The target here is divalent-cation tolerance protein CutA from Actinomycetes, and the sequence shown may be only one domain of it.

Target sequence: MSDQLCTVTITAESAEWLAGFIRGLVSNRLAACGNVIPAVRSIYAWDGEVQDDPEALALIHTRAEHVAAIVARADAEHPYDTPQVLAMPITESHPGYRQWVIDQTEPLSDAATR

Starting nanobody, with residues numbered sequentially along the chain: QVQLVESGGGSVQAGGSLRLSCAASGNISIISVMGWFRQAPGKEREGVAALTVRNDVTYYADSVKGRFTVSLDNAKNTVYLQMNSLKPEDTALYYCAAVKKRLSPQMLDPDQYDYWGQGTQVTVSA

Here is the predicted structure of the unmutated complex.
């Protein structure tokens, strides 16, 4: 369970906001890394109309056990009322990369003993 | 419906200060972002400052950073724009505006703002 990996997706208006958010996660060992795609188009229905908004997208790689903390941090810090924060399980991975993600994140059992 | 009423505009010498107010009334629970825009004669309307109602995240155009401050008084449903160190290029008609709740609001994009005030004139003399 503690070794289950996830990718968390987050969108925001700016790539700069996402980079700052990821920097905070990495510094606190809540995530190993994140990629920022600076330009995406977010197409969705809202209030009866199809929207097409420019945004940026982050892909954040971490342990599944940190997803709840990332969601809580995003809820506190993200400017949107209803931010996109979605977790997808990583079912297979390069074994060296998997181990690196585990090594760069703090397991909850160690954090809880503090 | 949401109504927005600006006040506080006027004339001031360069280096001076003004504070704009925008009182919101009506169905204000649907509003996610409040912002200030300005339009000088012959120019496009441009974003000046905005804030998110839920958690008070602020945004500023580069041309006003460090000089202007946007704030919200939730008790009075009033957003303010404190303008310090005013320059002649700040002369414009200033509008209060609001965005109703949506998933991905664009904070300084006037095309996304649903409700607009009538505008208040700010004139800065050299």
């Amino acid at each position: 369970m503690s070794d289950q990996l996830c990718t968390v997706t987050i969108t925001a208006e700016s790539a700069e906001w996402l980079a700052g958010f990821i920097r905070g996660l990495v510094s606190n060992r809540l995530a190993a890394c994140g990629n920022v795609i600076p330009a995406v188009r977010s197409i969705y229905a809202w209030d009866g109309e199809v929207q097409d908004d420019p945004e940026a997208l982050a892909l954040i790689h971490t342990r599944a056990e940190h997803v709840a903390a990332i969601v809580a941090r995003a809820d506190a810090e993200h400017p949107y009322d209803t931010p996109q924060v979605l977790a997808m399980p990583i079912t297979e991975s390069h074994p060296g990369y998997r181990q690196w993600v585990i090594d760069q994140t703090e397991p909850l059992s160690d954090a809880a003993t503090r | 419906q949401v109504q927005l009423v600006e006040s506080g505009g006027g004339s001031v010498q360069a280096g001076g200060s003004l504070r704009l107010s925008c009182a919101a009334s009506g169905n204000i629970s649907i509003i996610s972002v409040m912002g200030w825009f300005r339009q000088a004669p012959g120019k496009e309307r441009e974003g000046v400052a905005a804030l998110t109602v839920r958690n008070d995240v602020t945004y500023y155009a580069d041309s006003v950073k460090g000089r202007f401050t946007v704030s919200l008084d939730n008790a009075k449903n009033t957003v303010y724009l404190q303008m310090n160190s005013l320059k002649p290029e700040d002369t414009a008609l200033y509008y209060c505006a609001a965005v109703k709740k949506r998933l991905s609001p664009q904070m300084l994009d006037p095309d996304q703002y649903d409700y607009w005030g009538q505008g208040t004139q700010v004139t800065v003399s050299a």

All the structures and binding changes below come from computational modelling, and none of them has been measured.

The first variant carries two mutations at neighbouring CDR3 positions, L to Y at position 103 and S to F at position 104. It is predicted to weaken binding by a large margin, so the starting design remains the current lead. In that design, the binder's L103 rests against the target's Y44, W46 and T82. S104 makes a backbone hydrogen bond to Y44, uses its side chain to hydrogen-bond with Y44 and D53, and sits against D53, E55 and Y80. With both mutations in place, the model can no longer position the complex with confidence, so there are no new contacts worth reading. A likely factor is that phenylalanine has no side-chain group to replace serine's hydrogen bonds, but the pair doesn't show which mutation does the damage.

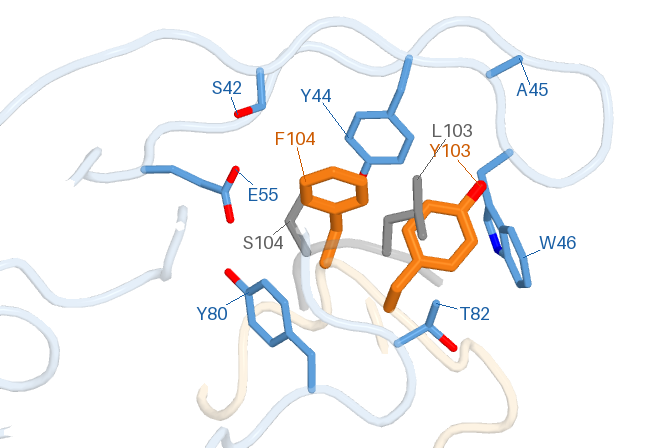
Close-up of L103Y and S104F, with the old side chains in gray, the new ones in orange and target residues, including Y44, W46, E55, Y80 and T82, in blue. Dashes in these pictures mark polar contacts in a single prediction; some don't hold up in repeat predictions, and the text doesn't count them.

The next variant combines R to E at position 54, in CDR2, with R to V at position 102, in CDR3. Predicted affinity is far lower, and the current lead is unchanged. Before the change, R54 forms a salt bridge with the target's D81, and its side chain also hydrogen-bonds to the backbone of D75, H78 and Y80. R102 forms a salt bridge with D53, hydrogen-bonds with Q51 and lies against W46. The variant has no reliably modelled pose. Glutamate would put a negative charge where the target already has D81, and valine can replace neither the charge nor the hydrogen bond of R102. Both losses probably hurt, though their shares can't be separated.

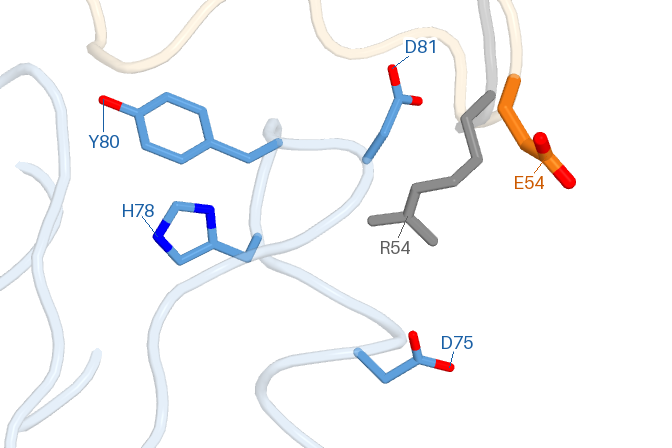
Close-up of R54E, laid onto the earlier design's pose, with target residues D75, H78, Y80 and D81.

Then comes a single mutation in CDR3, S to K at position 104. This variant outperforms the starting design in silico and becomes the current lead. The serine's hydrogen bonds to Y44 and D53 disappear, but K104 forms a salt bridge with the target's E55, hydrogen-bonds with T11 and Q84, and lies along S42, Y44, E55 and Y80. There are costs elsewhere: K100 loses its salt bridge with D47, K101 its backbone hydrogen bond to W46, and R102 its salt bridge with D53. The likeliest reason for the net gain is that a long, positively charged side chain suits a spot with an acidic residue and polar partners within reach.

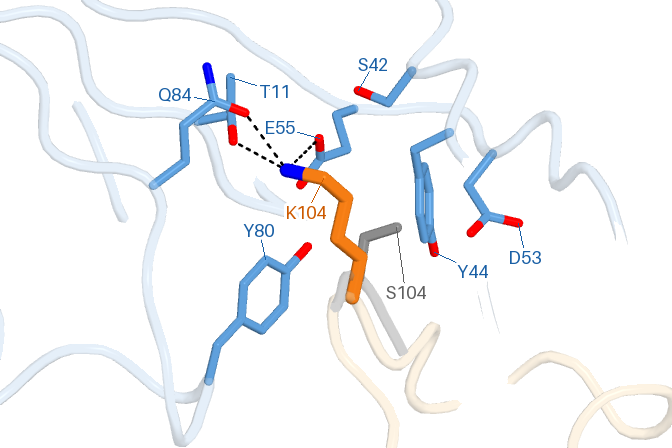
Close-up of S104K, with target residues T11, S42, Y44, D53, E55, Y80 and Q84.

On top of K104, the next variant makes two mutations to asparagine, Y to N at position 59 in CDR2 and P to N at position 105 in CDR3. The prediction shows essentially no change, so neither is carried forward. Y59 had been resting on the target's P79, whereas N59 makes only a marginal approach to E13. N105 keeps the contact with Y80 that P105 had. Around them, Q106 gains a hydrogen bond to the backbone of P54 but gives up its contact with D53, M107 moves off E13, and Q112 loses its hydrogen bond to D53. It looks like small gains and losses cancelling out, and a tie between two mutations can also hide opposite effects.

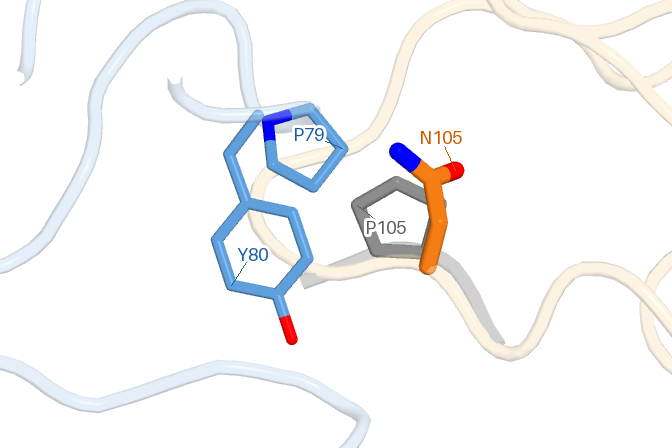
Close-up of P105N, with target residues P79 and Y80.

Another pair in CDR3 follows, R to L at position 102 and M to K at position 107. Binding is predicted to be much weaker, and the current lead stays. In that lead, R102 hydrogen-bonds with the target's Q51, while M107 makes a backbone hydrogen bond to E13 and also rests against it. The model again fails to settle on a trustworthy arrangement. Leucine can't make the hydrogen bond that R102 makes to Q51, which may be part of the problem. On charge alone, a lysine near E13 might look attractive, but nothing in this result supports it, and the pairing leaves its own effect unknown.

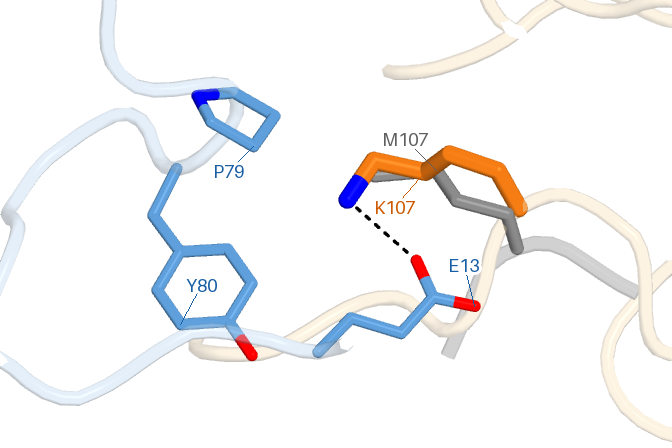
Close-up of M107K, with target residues E13, P79 and Y80.

Position 107 also gets a variant of its own, M to S. It comes out level with the current lead, which therefore stays as it is. S107 keeps the backbone hydrogen bond to the target's E13 and adds one from its side chain, in place of the methionine's packing. Nearby, V57 picks up a contact with W17, and Y59 now both hydrogen-bonds with E13 and sits against it, while Q106 loses its own contact with E13. A small polar residue seems to serve about as well as a larger, greasy one here, perhaps because the side-chain hydrogen bond makes up for the lost packing.

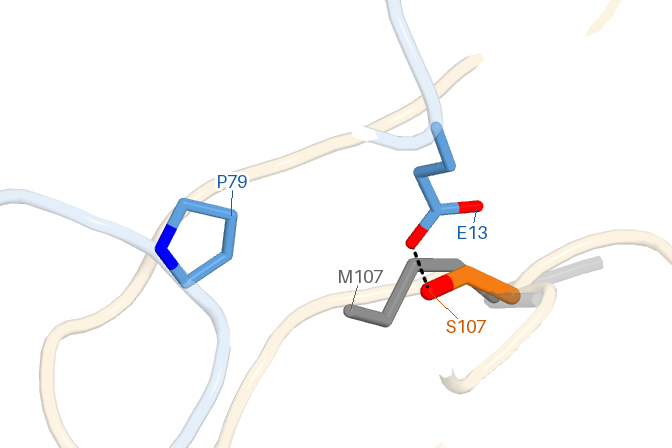
Close-up of M107S, with target residues E13 and P79.

The next variant joins N to V at position 55, in CDR2, with L to P at position 103, in CDR3. Predicted affinity is about the same, and neither mutation is kept. N55 had used its side chain to hydrogen-bond to the backbone of the target's A76 and H78, while V55 is only loosely in reach of that stretch. P103 holds on to Y44 and W46 but loses T82. Other residues shift too: K101 now lies against D81, R102 hydrogen-bonds with Y44, Q106 hydrogen-bonds to the backbone of P54, and M107 loses its packing on E13. Those gains may offset the losses, but the tie doesn't prove that either mutation is harmless alone.

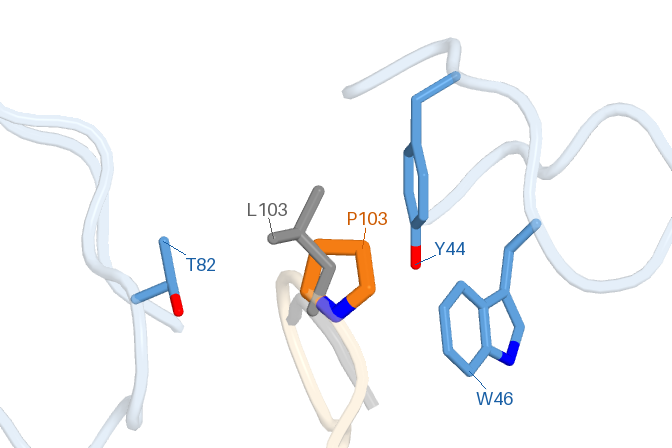
Close-up of L103P, with target residues Y44, W46 and T82.

In CDR1, the following variant changes V to Y at position 33. It ranks worse than the current lead. V33 has no lasting contact with the target, and Y33 manages only a loose approach to P79, Y80 and D81. S32 gains a hydrogen bond to D81, and Q106 gains both packing and a backbone-directed hydrogen bond at P54. Against that, Q106 loses D53, M107 loses its packing on E13, and Q112 loses its hydrogen bond to D53. The larger aromatic side chain earns little direct contact, and the shifts around it may cost more than they return.

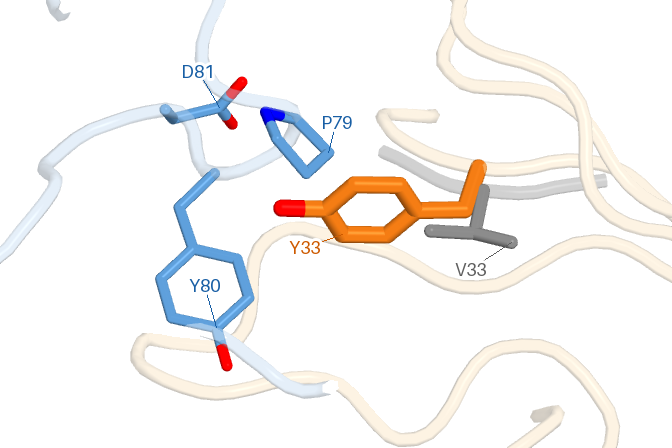
Close-up of V33Y, with target residues P79, Y80 and D81.

V to Y at position 33 and M to S at position 107 now appear together, along with L to F at position 108 in CDR3. This triple variant comes out ahead in the prediction, and all three mutations pass into the current lead. The contacts do little to explain it. Y33 is still only loosely near the target, at E13, P79 and Y80. S107 has its two hydrogen bonds to E13, and F108, like L108 before it, merely skirts E13. Q112 even loses its hydrogen bond to D53. Since the tyrosine alone was predicted to hurt and the serine alone to be neutral, the benefit must come from F108, from the combination, or from both. No variant isolates F108.

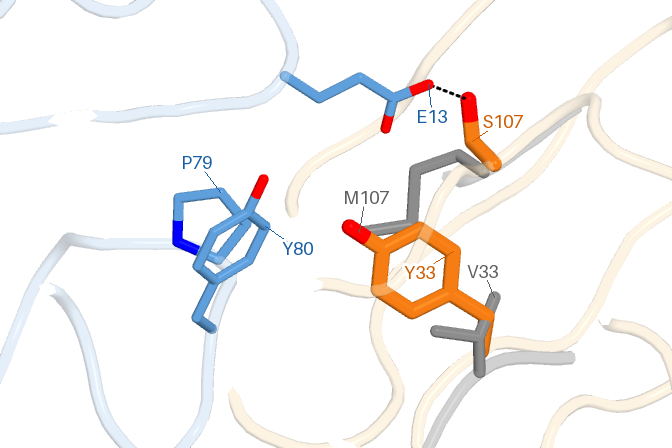
Close-up of V33Y and M107S, with target residues E13, P79 and Y80.

With Y33 now in the lead, the next variant mutates Y to M at position 33 and V to Q at position 57, in CDR2. It is predicted to weaken binding, so the lead keeps Y33 and V57. M33 loses even the loose proximity that Y33 had to the target. Q57 still sits against P79, as V57 did, so the contact list shows no clear loss there. Swapping a greasy side chain for a polar one beside a proline may be unfavorable, but the drop can't be assigned to either position.

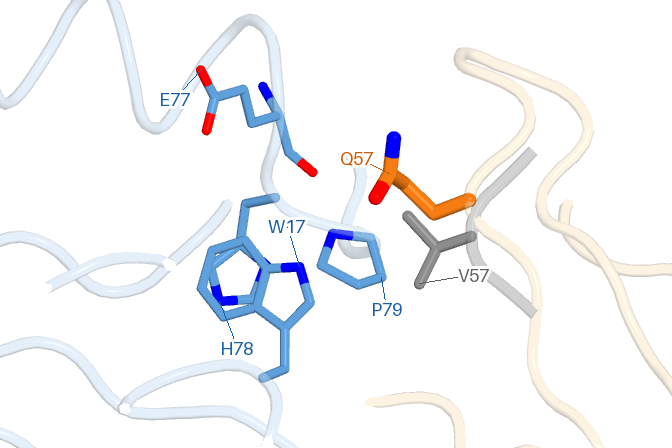
Close-up of V57Q, with target residues W17, E77, H78 and P79.

Three mutations come next: V to I at position 57 and Y to R at position 59, both in CDR2, and F to Y at position 108 in CDR3. The variant underperforms the current lead in silico, and none of them is adopted. I57 keeps the contact with the target's P79. Y59 had been resting on E13, yet R59 finds no stable partner, despite a charge opposite to E13's. Y108 gains a backbone hydrogen bond to E13, while N55 loses its hydrogen bond to the backbone of E77. The lost contact at 59 is a reasonable suspect, but only a suspect, with three mutations in play.

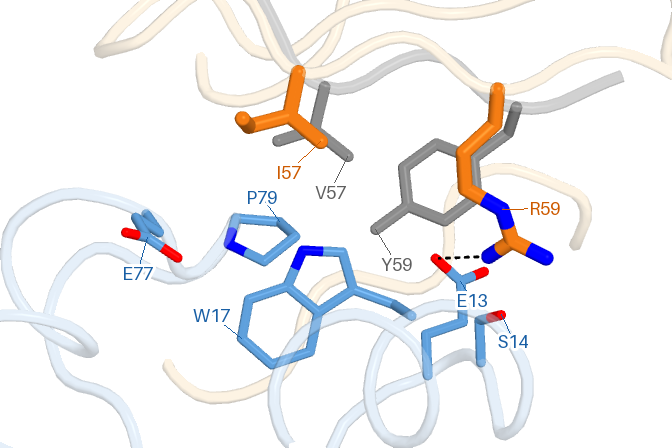
Close-up of V57I and Y59R, with target residues E13, S14, W17, E77 and P79.

Position 103 is mutated alone in the next variant, L to F. Predicted affinity is lower, and L103 stays. What's instructive is that F103 touches the same three target residues as the leucine did, Y44, W46 and T82. The contact list therefore doesn't explain the drop. Perhaps the bulkier aromatic ring simply fits this patch less well.

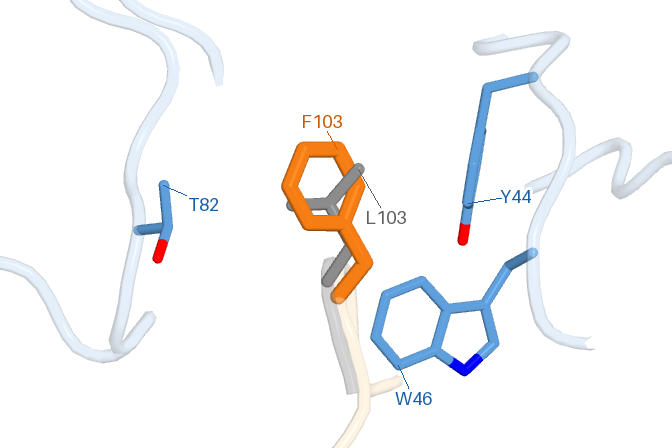
Close-up of L103F, with target residues Y44, W46 and T82.

V to I at position 57 also gets a variant to itself. The prediction barely distinguishes it from the current lead, which keeps the valine. Both residues rest on the target's P79, and they are similar in character, so a tie is unsurprising. It also makes I57 a less likely culprit in the earlier triple variant.

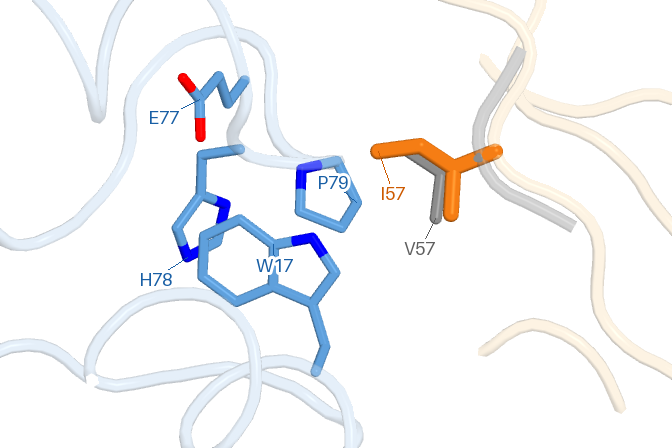
Close-up of V57I, with target residues W17, E77, H78 and P79.

Two CDR2 positions change together in the next variant, N to L at 55 and V to S at 57. It falls behind the current lead in the prediction. N55's side chain had been hydrogen-bonding to the backbone of the target's A76, E77 and H78; L55 just leans on E77. V57 had been sitting against P79, and S57 has no lasting contact at all. Leucine can't form those hydrogen bonds and serine offers less greasy surface, so both changes plausibly contribute, in unknown proportion.

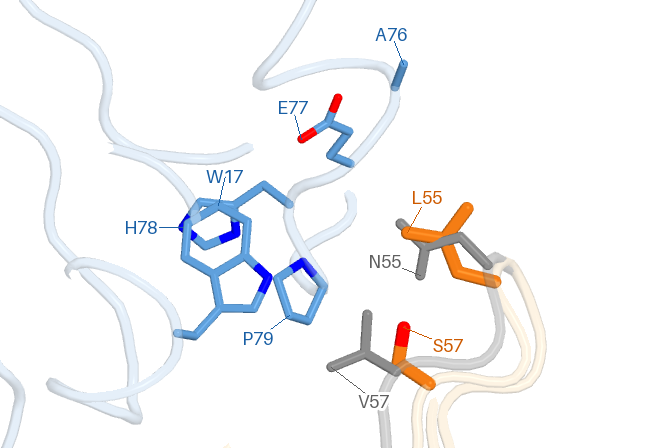
Close-up of N55L and V57S, with target residues W17, A76, E77, H78 and P79.

The next variant pairs V to I at position 99 with D to N at position 109, both in CDR3. It is predicted to strengthen binding and becomes the current lead. Neither I99 nor the valine before it has a stable contact with the target. D109, however, had its negative charge close to the target's D53, and N109 removes that charge without forming a new contact. Relief of repulsion is the most natural reading, although V99I is never tested separately and could contribute.

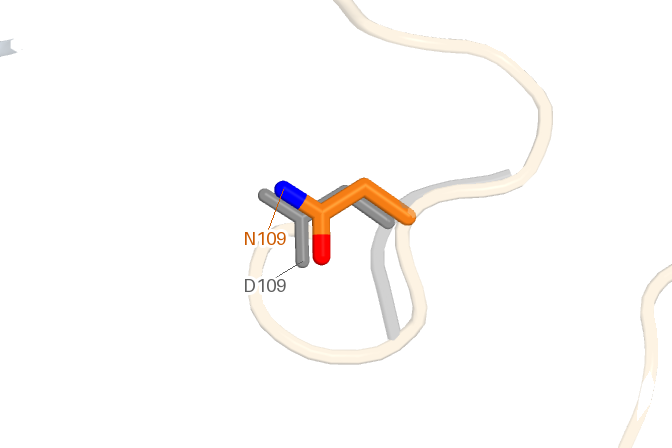
Close-up of D109N, with no target residue near enough to be drawn.

Position 103 changes again, this time L to M. The variant is predicted to bind about as well as the current lead, so L103 is retained. M103 stays against W46 and T82, and trades its packing on Y44 for a backbone hydrogen bond to the same residue. R102 also gains a hydrogen bond to Y44. A flexible, greasy side chain seems acceptable here, with no predicted advantage over leucine.

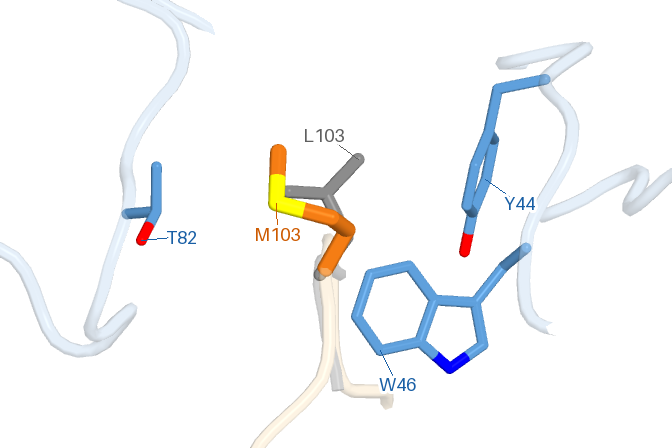
Close-up of L103M, with target residues Y44, W46 and T82.

That closes the series. The overall best is the variant that brought in I99 and N109, which also carries Y33, K104, S107 and F108, and its predicted binding is far stronger than the starting design's.

Best design: QVQLVESGGGSVQAGGSLRLSCAASGNISIISYMGWFRQAPGKEREGVAALTVRNDVTYYADSVKGRFTVSLDNAKNTVYLQMNSLKPEDTALYYCAAIKKRLKPQSFNPDQYDYWGQGTQVTVSA

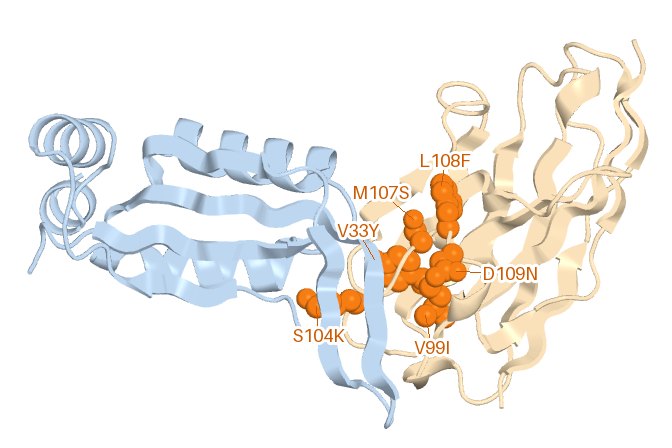
The whole final complex, with the target in pale blue, the binder in pale orange and the side chains that differ from the start as orange spheres.

So what do the predictions favor against this target? Mostly, a binder that respects its acidic surface. K104 is the clearest case, since a long, positive side chain there reaches E55, T11 and Q84. R54 and R102 look worth keeping, for D81 and the nearby backbone and for Q51 and W46 respectively, though each was only replaced alongside another mutation. At 109, a neutral residue appears better than an acidic one near D53, with the caveat that V99I came along. Positive charge isn't a cure-all, however: the variants with K107 and R59 both lost ground, in company with other mutations.

The greasy contacts call for moderation. Position 103 favors leucine or methionine against Y44, W46 and T82, while phenylalanine is predicted to be worse. Position 57 accepts valine or isoleucine against P79, and the variants with glutamine or serine there did worse, again in pairs. N55 offers useful hydrogen bonds to the backbone from A76 to H78, but the evidence is mixed, because one paired replacement tied and another lost. At 107, a small polar serine by E13 matches methionine. Y33 is best treated as context-dependent: it was unfavorable alone, yet part of a better design together with S107 and F108.